Engineer: The target is a MerR family DNA-binding transcriptional regulator from the Bacillus cereus group.

Target sequence: MDCMEGIFTIKQISKMTGLTVHTLLYYEKIGLLNEVSRDINGYRQYSESDISWINFLIRLRITGMSVTGMKLFSNL

Starting antibody Fv, each chain numbered sequentially: VH: EVQLVESGPGLVQPSQSLSITCTVSGFSLTSYNIHWVRQSPGKGLEWLGVINLFGVPNYNAAFISRLSITKDNSKSQVFFKMNSLQPNDTAVYYCDRDDGFDYGLDYWGQGTLVTVSA VL: DVLMTQSPLSLPVSLGDQASISCRSSQTLLYDEDDIDLEWYLQKPGQSPKLLIYKASNRLYGVPDRFSGSGSGTDFTLKISRVEAEDLGVYYCFQTYADPYTFGGGTKLEIK

Predicted complex (target, then binder):
Amino acid sequence: MDCMEGIFTIKQISKMTGLTVHTLLYYEKIGLLNEVSRDINGYRQYSESDISWINFLIRLRITGMSVTGMKLFSNL
Amino acid sequence: EVQLVESGPGLVQPSQSLSITCTVSGFSLTSYNIHWVRQSPGKGLEWLGVINLFGVPNYNAAFISRLSITKDNSKSQVFFKMNSLQPNDTAVYYCDRDDGFDYGLDYWGQGTLVTVSA
Amino acid sequence: DVLMTQSPLSLPVSLGDQASISCRSSQTLLYDEDDIDLEWYLQKPGQSPKLLIYKASNRLYGVPDRFSGSGSGTDFTLKISRVEAEDLGVYYCFQTYADPYTFGGGTKLEIK
């Protein structure tokens, strides 16, 4: 069972998850998202596992968790 | 043919909750996000939030304390609930399809007018 | 929030004229070098808004080629090369780069 065949741009991830491009870039900058692979042209590539992780972060955010709290939780 | 139809109460008393159902046809809610937008004379078009194709909502921070968006994929329905309405919440409420790729809000419902009495 | 400022608020034209509508964002909408999260919508009287242009310059299928979008960064323009009666209504720009997504205040295209 391998759901990793899809490769997505940052815009596609933004549209699929409902999280803004600005927030995705910020989460990468602060380490909530691991460094995202890039294609040969330098554009970011996201996988289906990144989608699952992003959806998890969105659910944490809805509970009122701070960005600092989300970073601490994600390192466990 | 792609259609979205909003069904809401019309008139709401102050401090009460608003519930609107968006019924979609011609596409699957597992493949597209649904956004909510309202339009009022005083504030124009306002984006309220989205529920993604995975059922995870994201809300405009201005509304997060009183807004809940859920869906039932098998019924092709999206449910919008907003609490604590005031007269300045009077608007036409739309549900909109996001194509999930590069386009924008490519299909809109006709909208449902919600009036909050003074 | 990203502020989207449209001008003019009202644009009276004669049929056949060229029309030009401006939209300016309070911060850049450009990311990953080539992507621009700017869309244009037309709301005809008594109707819902309809998407015309996505990614600043791409026409949605079925949109006439007399509509063209341009710009990058913070300054965007929608042009209609020859206005027809069916083009009348209110035009809105919309950004989806930053949360919350925000619309411009609208530009009403009308016959003088």
């Amino acid at each position: 069972m391998d759901c990793m065949e899809g490769i997505f741009t940052i815009k596609q991830i933004s549209k699929m998850t409902g999280l803004t491009v600005h927030t995705l870039l910020y989460y990468e900058k602060i380490g909530l998202l691991n460094e995202v692979s890039r294609d040969i042209n330098g554009y970011r590539q996201y996988s289906e596992s990144d989608i699952s992780w992003i959806n998890f972060l969105i659910r944490l955010r809805i509970t009122g968790m701070s960005v600092t709290g989300m970073k601490l939780f994600s390192n466990l | 043919e792609v259609q979205l139809v909003e069904s809401g109460p019309g008139l709401v008393q102050p401090s009460q909750s608003l519930s609107i159902t968006c019924t979609v046809s011609g596409f699957s809610l597992t493949s597209y996000n649904i956004h909510w937008v309202r339009q009022s004379p005083g504030k124009g078009l306002e984006w309220l939030g989205v529920i993604n194709l995975f059922g995870v909502p994201n809300y405009n921070a201005a509304f997060i304390s009183r807004l809940s968006i859920t869906k039932d994929n098998s019924k092709s329905q999206v449910f919008f609930k907003m609490n604590s309405l005031q007269p300045n919440d009077t608007a036409v409420y739309y549900c909109d399809r996001d194509d999930g790729f590069d386009y924008g809000l490519d299909y809109w419902g006709q909208g449902t007018l919600v009036t909050v009495s003074a | 929030d990203v502020l989207m400022t449209q001008s003019p608020l009202s644009l009276p034209v004669s049929l056949g004229d060229q029309a030009s509508i401006s939209c300016r964002s309070s911060q850049t909408l450009l990311y990953d070098e080539d992507d621009i999260d700017l869309e244009w919508y037309l709301q005809k009287p008594g109707q819902s808004p309809k998407l015309l242009i996505y990614k600043a310059s791409n026409r949605l299928y079925g949109v006439p080629d007399r509509f063209s979008g341009s710009g990058s960064g913070t300054d965007f323009t929608l042009k209609i090369s020859r206005v027809e009666a069916e083009d009348l209504g209110v035009y809105y720009c919309f950004q989806t780069y930053a949360d919350p997504y925000t619309f411009g205040g609208g530009t009403k295209l009308e016959i003088k």

Analyst: Every structure and binding effect here is a computed prediction, presumably a reasonable guess, but not a measurement.

Engineer: Give me a call on the first trial, heavy G100L with light D32E: keep, cut, or indifferent?

Analyst: Keep; predicted binding improves. Leucine rests against target K15, which glycine hardly reached. The longer glutamate retains the salt bridge to target R44, hydrogen-bonds to its backbone and contacts target I10 and Y43. Extra reach may help at either site. Both mutations enter the parent sequence.

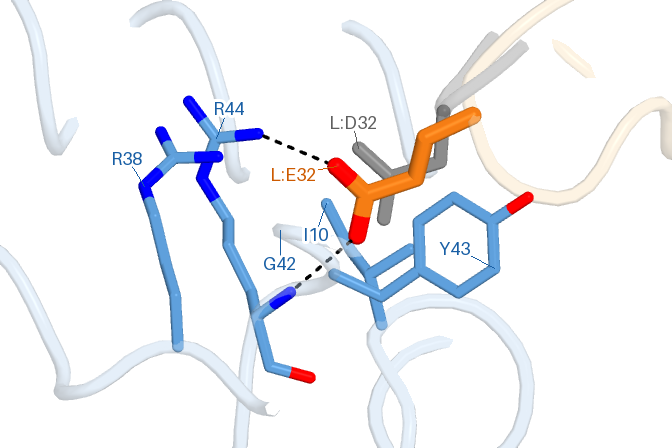
Light D32E near target I10, Y43 and R44, with the old side chain gray, the new orange and target residues blue. Throughout, dashed lines are the polar contacts of just the one model drawn; the description keeps to bonds found in a majority of the models.

Engineer: Characterise the binding outcome of heavy L100I.

Analyst: Essentially unchanged in the prediction. Isoleucine meets target K15 as leucine does, so either hydrophobic shape seems to serve. Leucine stays.

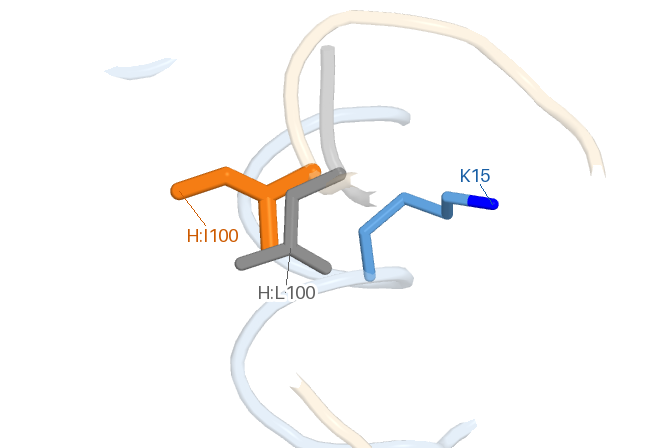
Heavy L100I beside target K15.

Engineer: Will the target be bound less tightly after light Y97L and Y101S?

Analyst: No, about equally tightly, as modelled. Leucine preserves the contacts with target V21 and H22, including a backbone hydrogen bond that needs no ring. Serine gives up most contact with target T20, and light D99 loses its salt bridge to target R61, at no evident net cost. Neither mutation is kept.

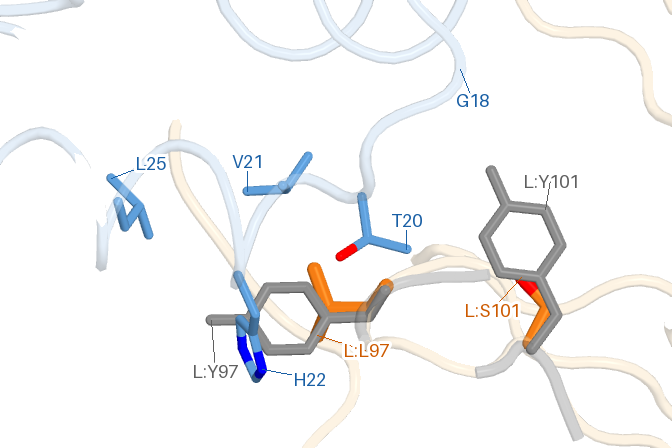
Light Y97L and Y101S near target T20, V21 and H22.

Engineer: Does heavy P57A with light Y31R represent an improvement?

Analyst: No, a predicted regression. In the parent sequence, the proline touches target I62 and the tyrosine lies against target I10, K11 and V21. Arginine might fit poorly beside that lysine, but the variant cannot be placed reliably, so the cause is uncertain.

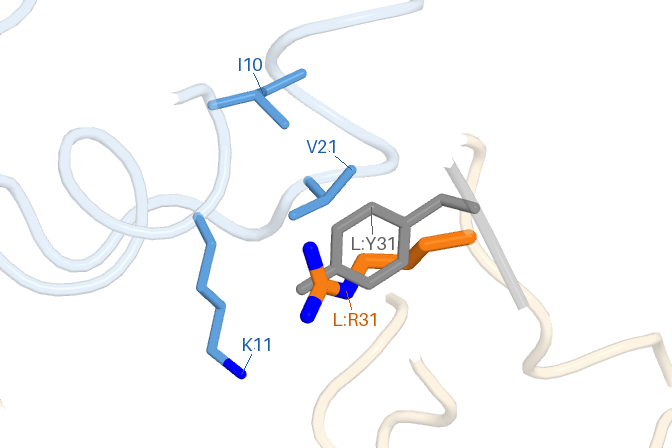
Light Y31R near target I10, K11 and V21.

Engineer: Do heavy F54S and V56I help or hurt?

Analyst: They are predicted to hurt. Isoleucine maintains valine's contacts with target N55, I58 and R59, whereas serine abandons the hydrophobic patch of target M16 and I51. The missing ring is the likelier cause, though it isn't tested alone.

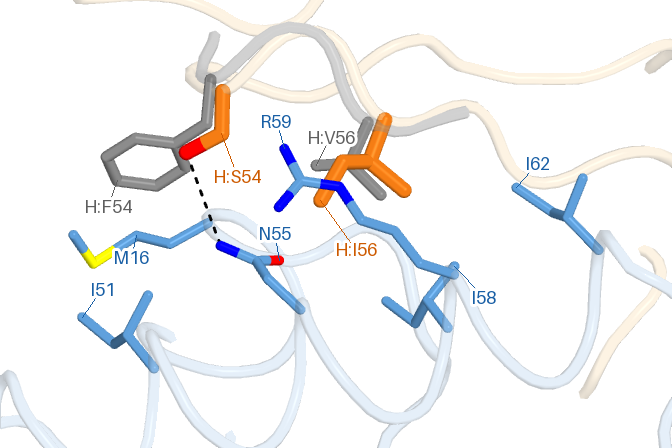
Heavy F54S and V56I near target M16, I51, N55, I58 and R59.

Engineer: Your call on heavy F54I with heavy D99K?

Analyst: Cut; computed binding worsens. Isoleucine contacts target N55 instead of M16 and I51, so hydrophobicity alone may not suffice. The lysine, like the aspartate before it, only grazes target K15, but brings a like charge near it. Either mutation could be responsible.

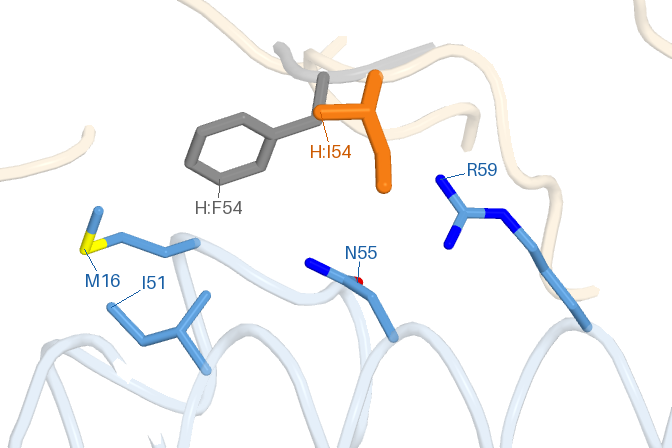
Heavy F54I near target M16, I51 and N55.

Engineer: Characterise the outcome of heavy F54V with light A98T.

Analyst: Impaired binding is predicted. Threonine touches target H22 as alanine does, but valine misses target M16 and I51. Serine, isoleucine and valine all lose that patch, suggesting it takes phenylalanine's reach, although each comes with another mutation.

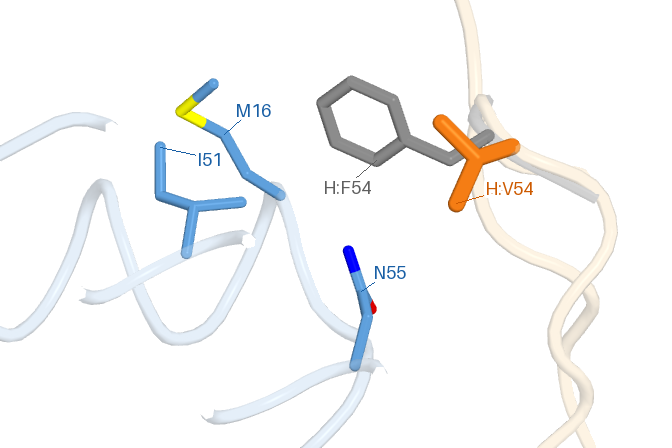
Heavy F54V near target M16, I51 and N55.

Engineer: Is the target bound less tightly after heavy P57N and light E32I?

Analyst: Yes, far less tightly, the prediction says. The pair removes the proline against target I62 and the acid paired with target R44. Isoleucine cannot form that salt bridge, and asparagine may loosen the loop, but with no dependable structure these remain guesses.

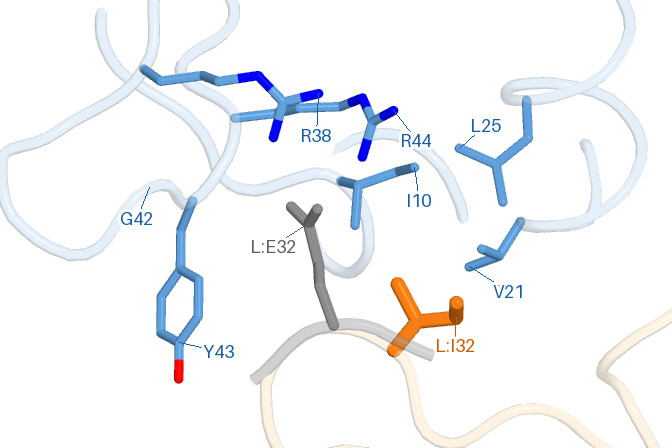
Light E32I near target I10, Y43 and R44.

Engineer: Is heavy L53I with N58L an improvement?

Analyst: Yes, a predicted improvement. Isoleucine stays on target M16. At heavy 58, hydrogen bonds to the target's G18 backbone and R61 give way to packing against target L19 and I58. Covering those hydrophobic residues plausibly helps, though the credit can't be divided. Both join the parent sequence.

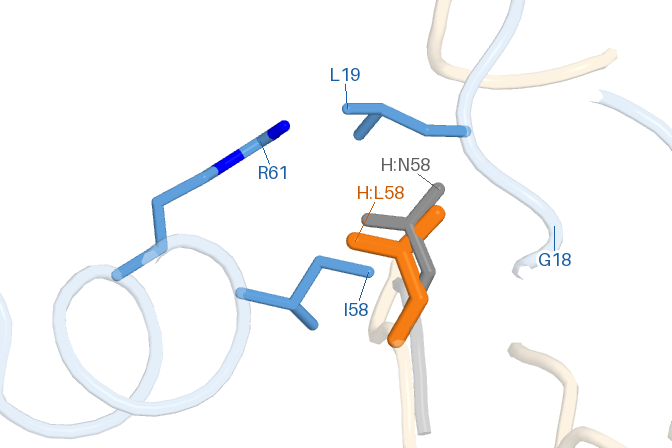
Heavy N58L near target G18, L19, I58 and R61.

Engineer: Do heavy G55E and light D99S help or hurt?

Analyst: They hurt, in the prediction. The glycine sits at the fringe of target R59, yet glutamate finds no stable partner. Serine gives up the salt bridge to target R61 and only brushes target T20. Lost charge pairing or lost glycine flexibility could be the cost.

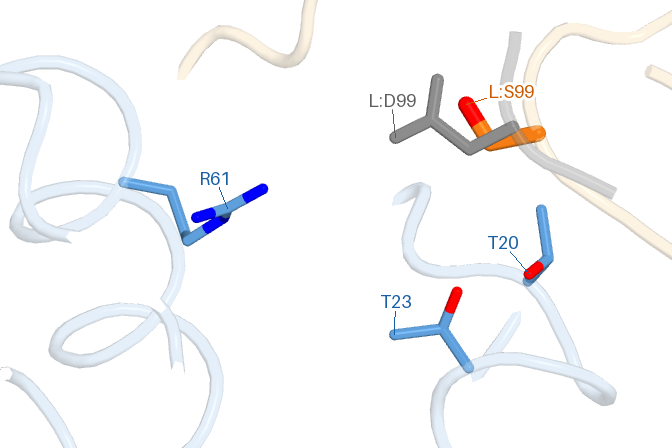
Light D99S near target T20, T23 and R61.

Engineer: Keep, cut, or indifferent on heavy N33Y with L100P?

Analyst: Cut; predicted binding is much worse. The asparagine hydrogen-bonds to the backbone of target K15, and the leucine now lies against target M16. Tyrosine might crowd the site and proline might distort CDR-H3, but the modelled complex is too uncertain to tell.

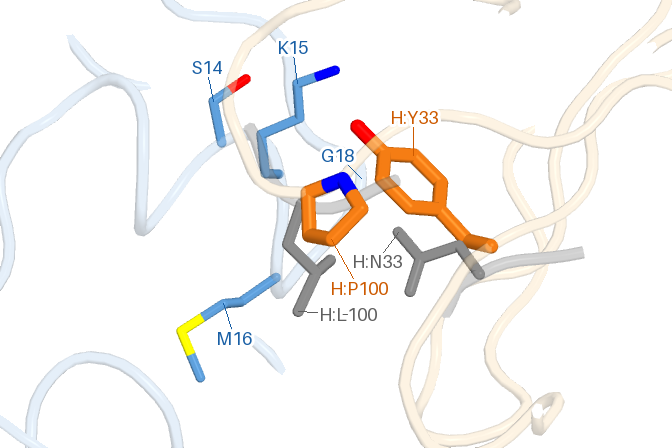
Heavy N33Y and L100P near target K15 and M16.

Engineer: How would you characterise heavy V56S with Y103E?

Analyst: Computed binding is about level. Serine trades packing against target N55, I58 and R59 for hydrogen bonds to N55 and R59, perhaps an even exchange. Heavy 103 bonds to target K15 through its backbone, which glutamate preserves. The parent sequence stands.

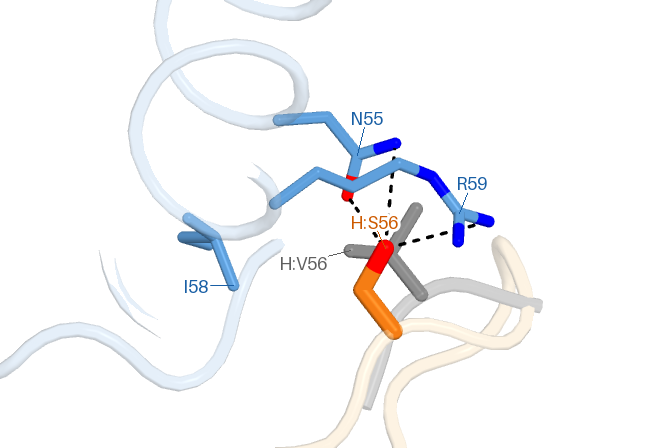
Heavy V56S near target N55, I58 and R59.

Engineer: Will binding be looser after light D37G and T96I?

Analyst: Yes, it is expected to be looser. Glycine drops the salt bridge to target K11, and isoleucine loses threonine's marginal contact with target T20. Heavy D102 picks up that lysine, but neither new residue holds on to the target, which may explain the decline.

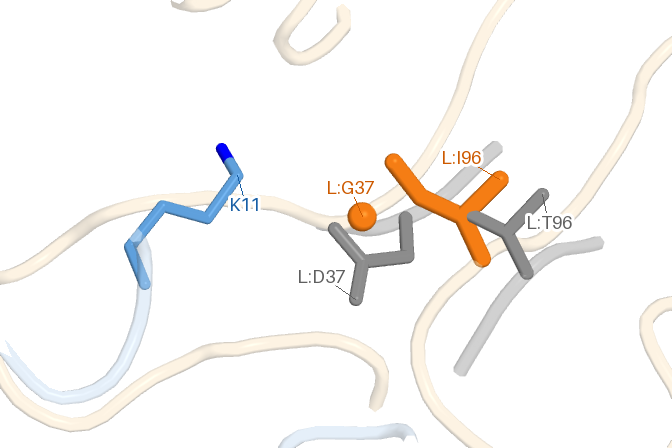
Light D37G and T96I with target K11.

Engineer: Does light D99L with Y101W improve things?

Analyst: No, it is a predicted regression. Both new side chains contact target T20, but leucine forfeits the salt bridge to target R61, and tryptophan lacks tyrosine's hydrogen bond to the backbone of target G18. Added bulk apparently doesn't compensate.

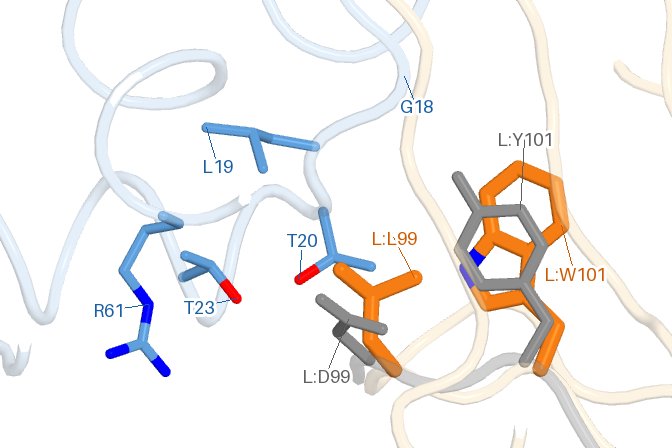
Light D99L and Y101W near target G18, T20 and R61.

Engineer: Do light Y97F and Y101D help or hurt?

Analyst: Neither, as predicted. Phenylalanine keeps the backbone hydrogen bond to target T20 and sits against target V21 and H22. Aspartate loses the bond to target G18 and most contact with T20. As with the earlier leucine and serine pair, these tyrosines look replaceable, but they stay.

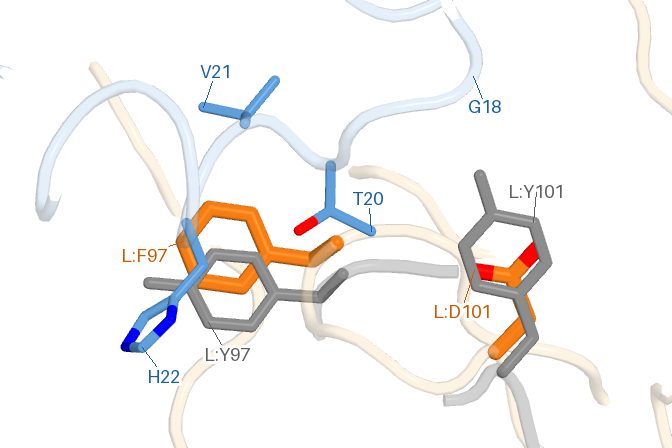
Light Y97F and Y101D near target G18, T20, V21 and H22.

Engineer: What's the call on heavy D99Y with light D99N?

Analyst: Cut; modelled binding worsens. Heavy 99 still only skims target K15, while asparagine, similar in shape but neutral, loses the salt bridge to target R61. Every pair replacing light D99 fares worse, suggesting its charge matters. Still, none isolates it, and the bridge disappears without net harm in the light Y97L and Y101S trial.

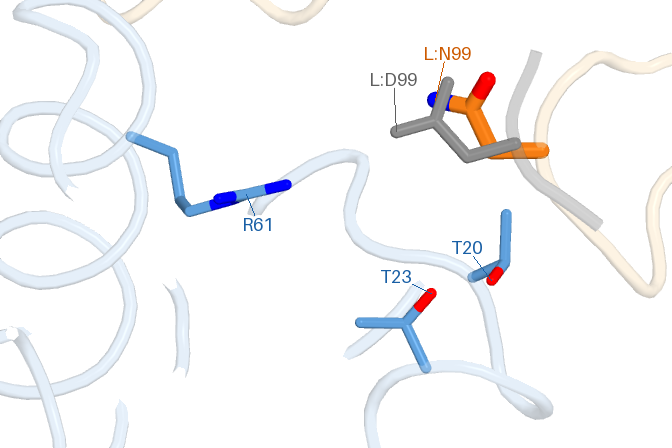
Light D99N near target T20, T23 and R61.

Engineer: Characterise the outcome of heavy L58D.

Analyst: Little change in predicted binding. Aspartate leaves target L19 but still touches target I58 and gains a salt bridge to target R61. This site borders both hydrophobic and charged residues, so either chemistry seems workable. Leucine remains.

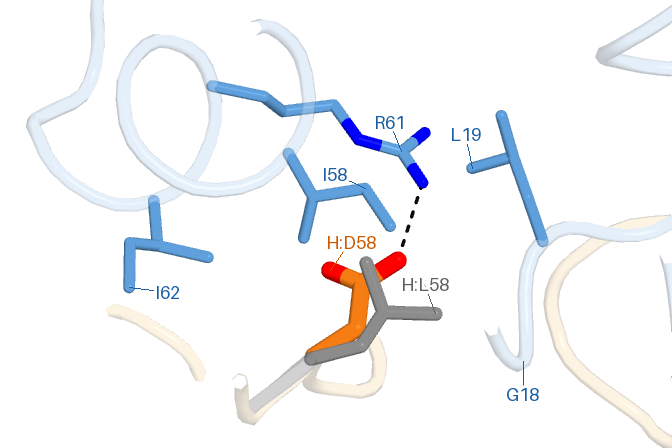
Heavy L58D near target L19, I58 and R61.

Engineer: Will the target be bound less tightly after light D37Y?

Analyst: No, more tightly, according to the prediction, so it is kept. Tyrosine swaps the salt bridge to target K11 for packing against K11 and V21. Meanwhile heavy D102 pairs with that lysine, heavy D99 pairs with target K15, and light Y31 hydrogen-bonds to target R44. The ring probably supplies contact that glycine could not, while another acid handles the charge.

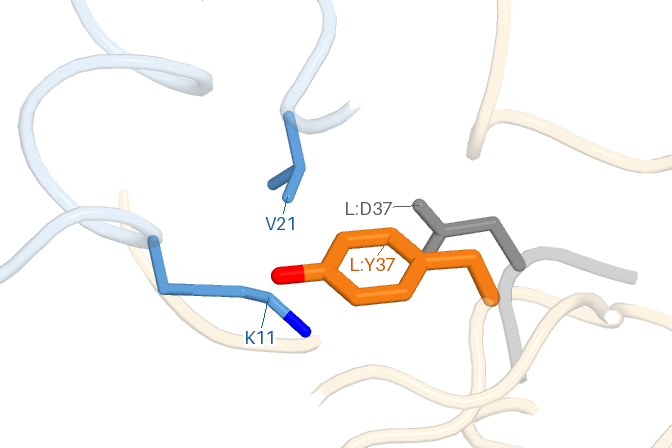
Light D37Y beside target K11 and V21.

Engineer: Which design is best overall?

Analyst: The one carrying heavy L53I, N58L and G100L with light D32E and D37Y. It is predicted to bind far better than the start, with a confidently modelled interface.

Its sequence: VH: EVQLVESGPGLVQPSQSLSITCTVSGFSLTSYNIHWVRQSPGKGLEWLGVINIFGVPLYNAAFISRLSITKDNSKSQVFFKMNSLQPNDTAVYYCDRDDLFDYGLDYWGQGTLVTVSA VL: DVLMTQSPLSLPVSLGDQASISCRSSQTLLYEEDDIYLEWYLQKPGQSPKLLIYKASNRLYGVPDRFSGSGSGTDFTLKISRVEAEDLGVYYCFQTYADPYTFGGGTKLEIK

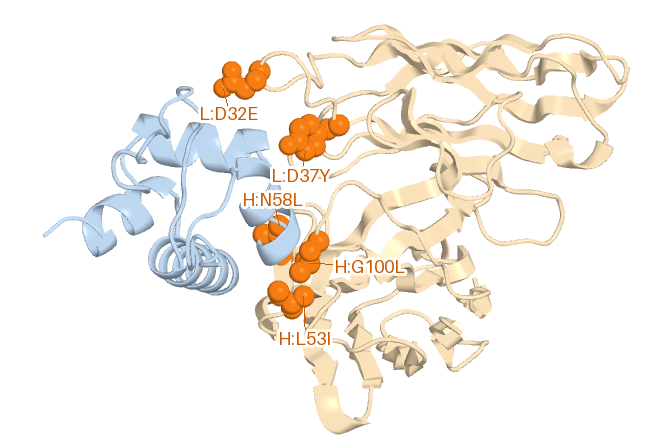
The whole final complex, target pale blue and binder pale orange, with side chains that differ from the start as orange spheres.

Engineer: What does this target want from a binder?

Analyst: The predictions favor hydrophobic cover with acids around it. Heavy F54 supplies a large ring for target M16 and I51, backed by leucine or isoleucine at heavy 53 and 100. Heavy P57 meets target I62, and heavy 58 takes leucine or aspartate. Light Y31 and Y37 put rings against target V21, with light E32 beside target Y43.

Among the charges, heavy D98 and D99 pair with target K15, heavy D102 and light D35 with target K11, and light D99 with target R61. Heavy N33 hydrogen-bonds to the target's backbone. Heavy 56 and 103 and light 97 and 101 appear more tolerant.

The predictions disfavor shrinking heavy F54, replacing heavy P57 or D99, neutralising light D99, and putting glycine at light 37. The steepest predicted losses involve heavy P57N with light E32I, and heavy N33Y with L100P. All these warnings come from paired mutations, so individual blame remains an inference.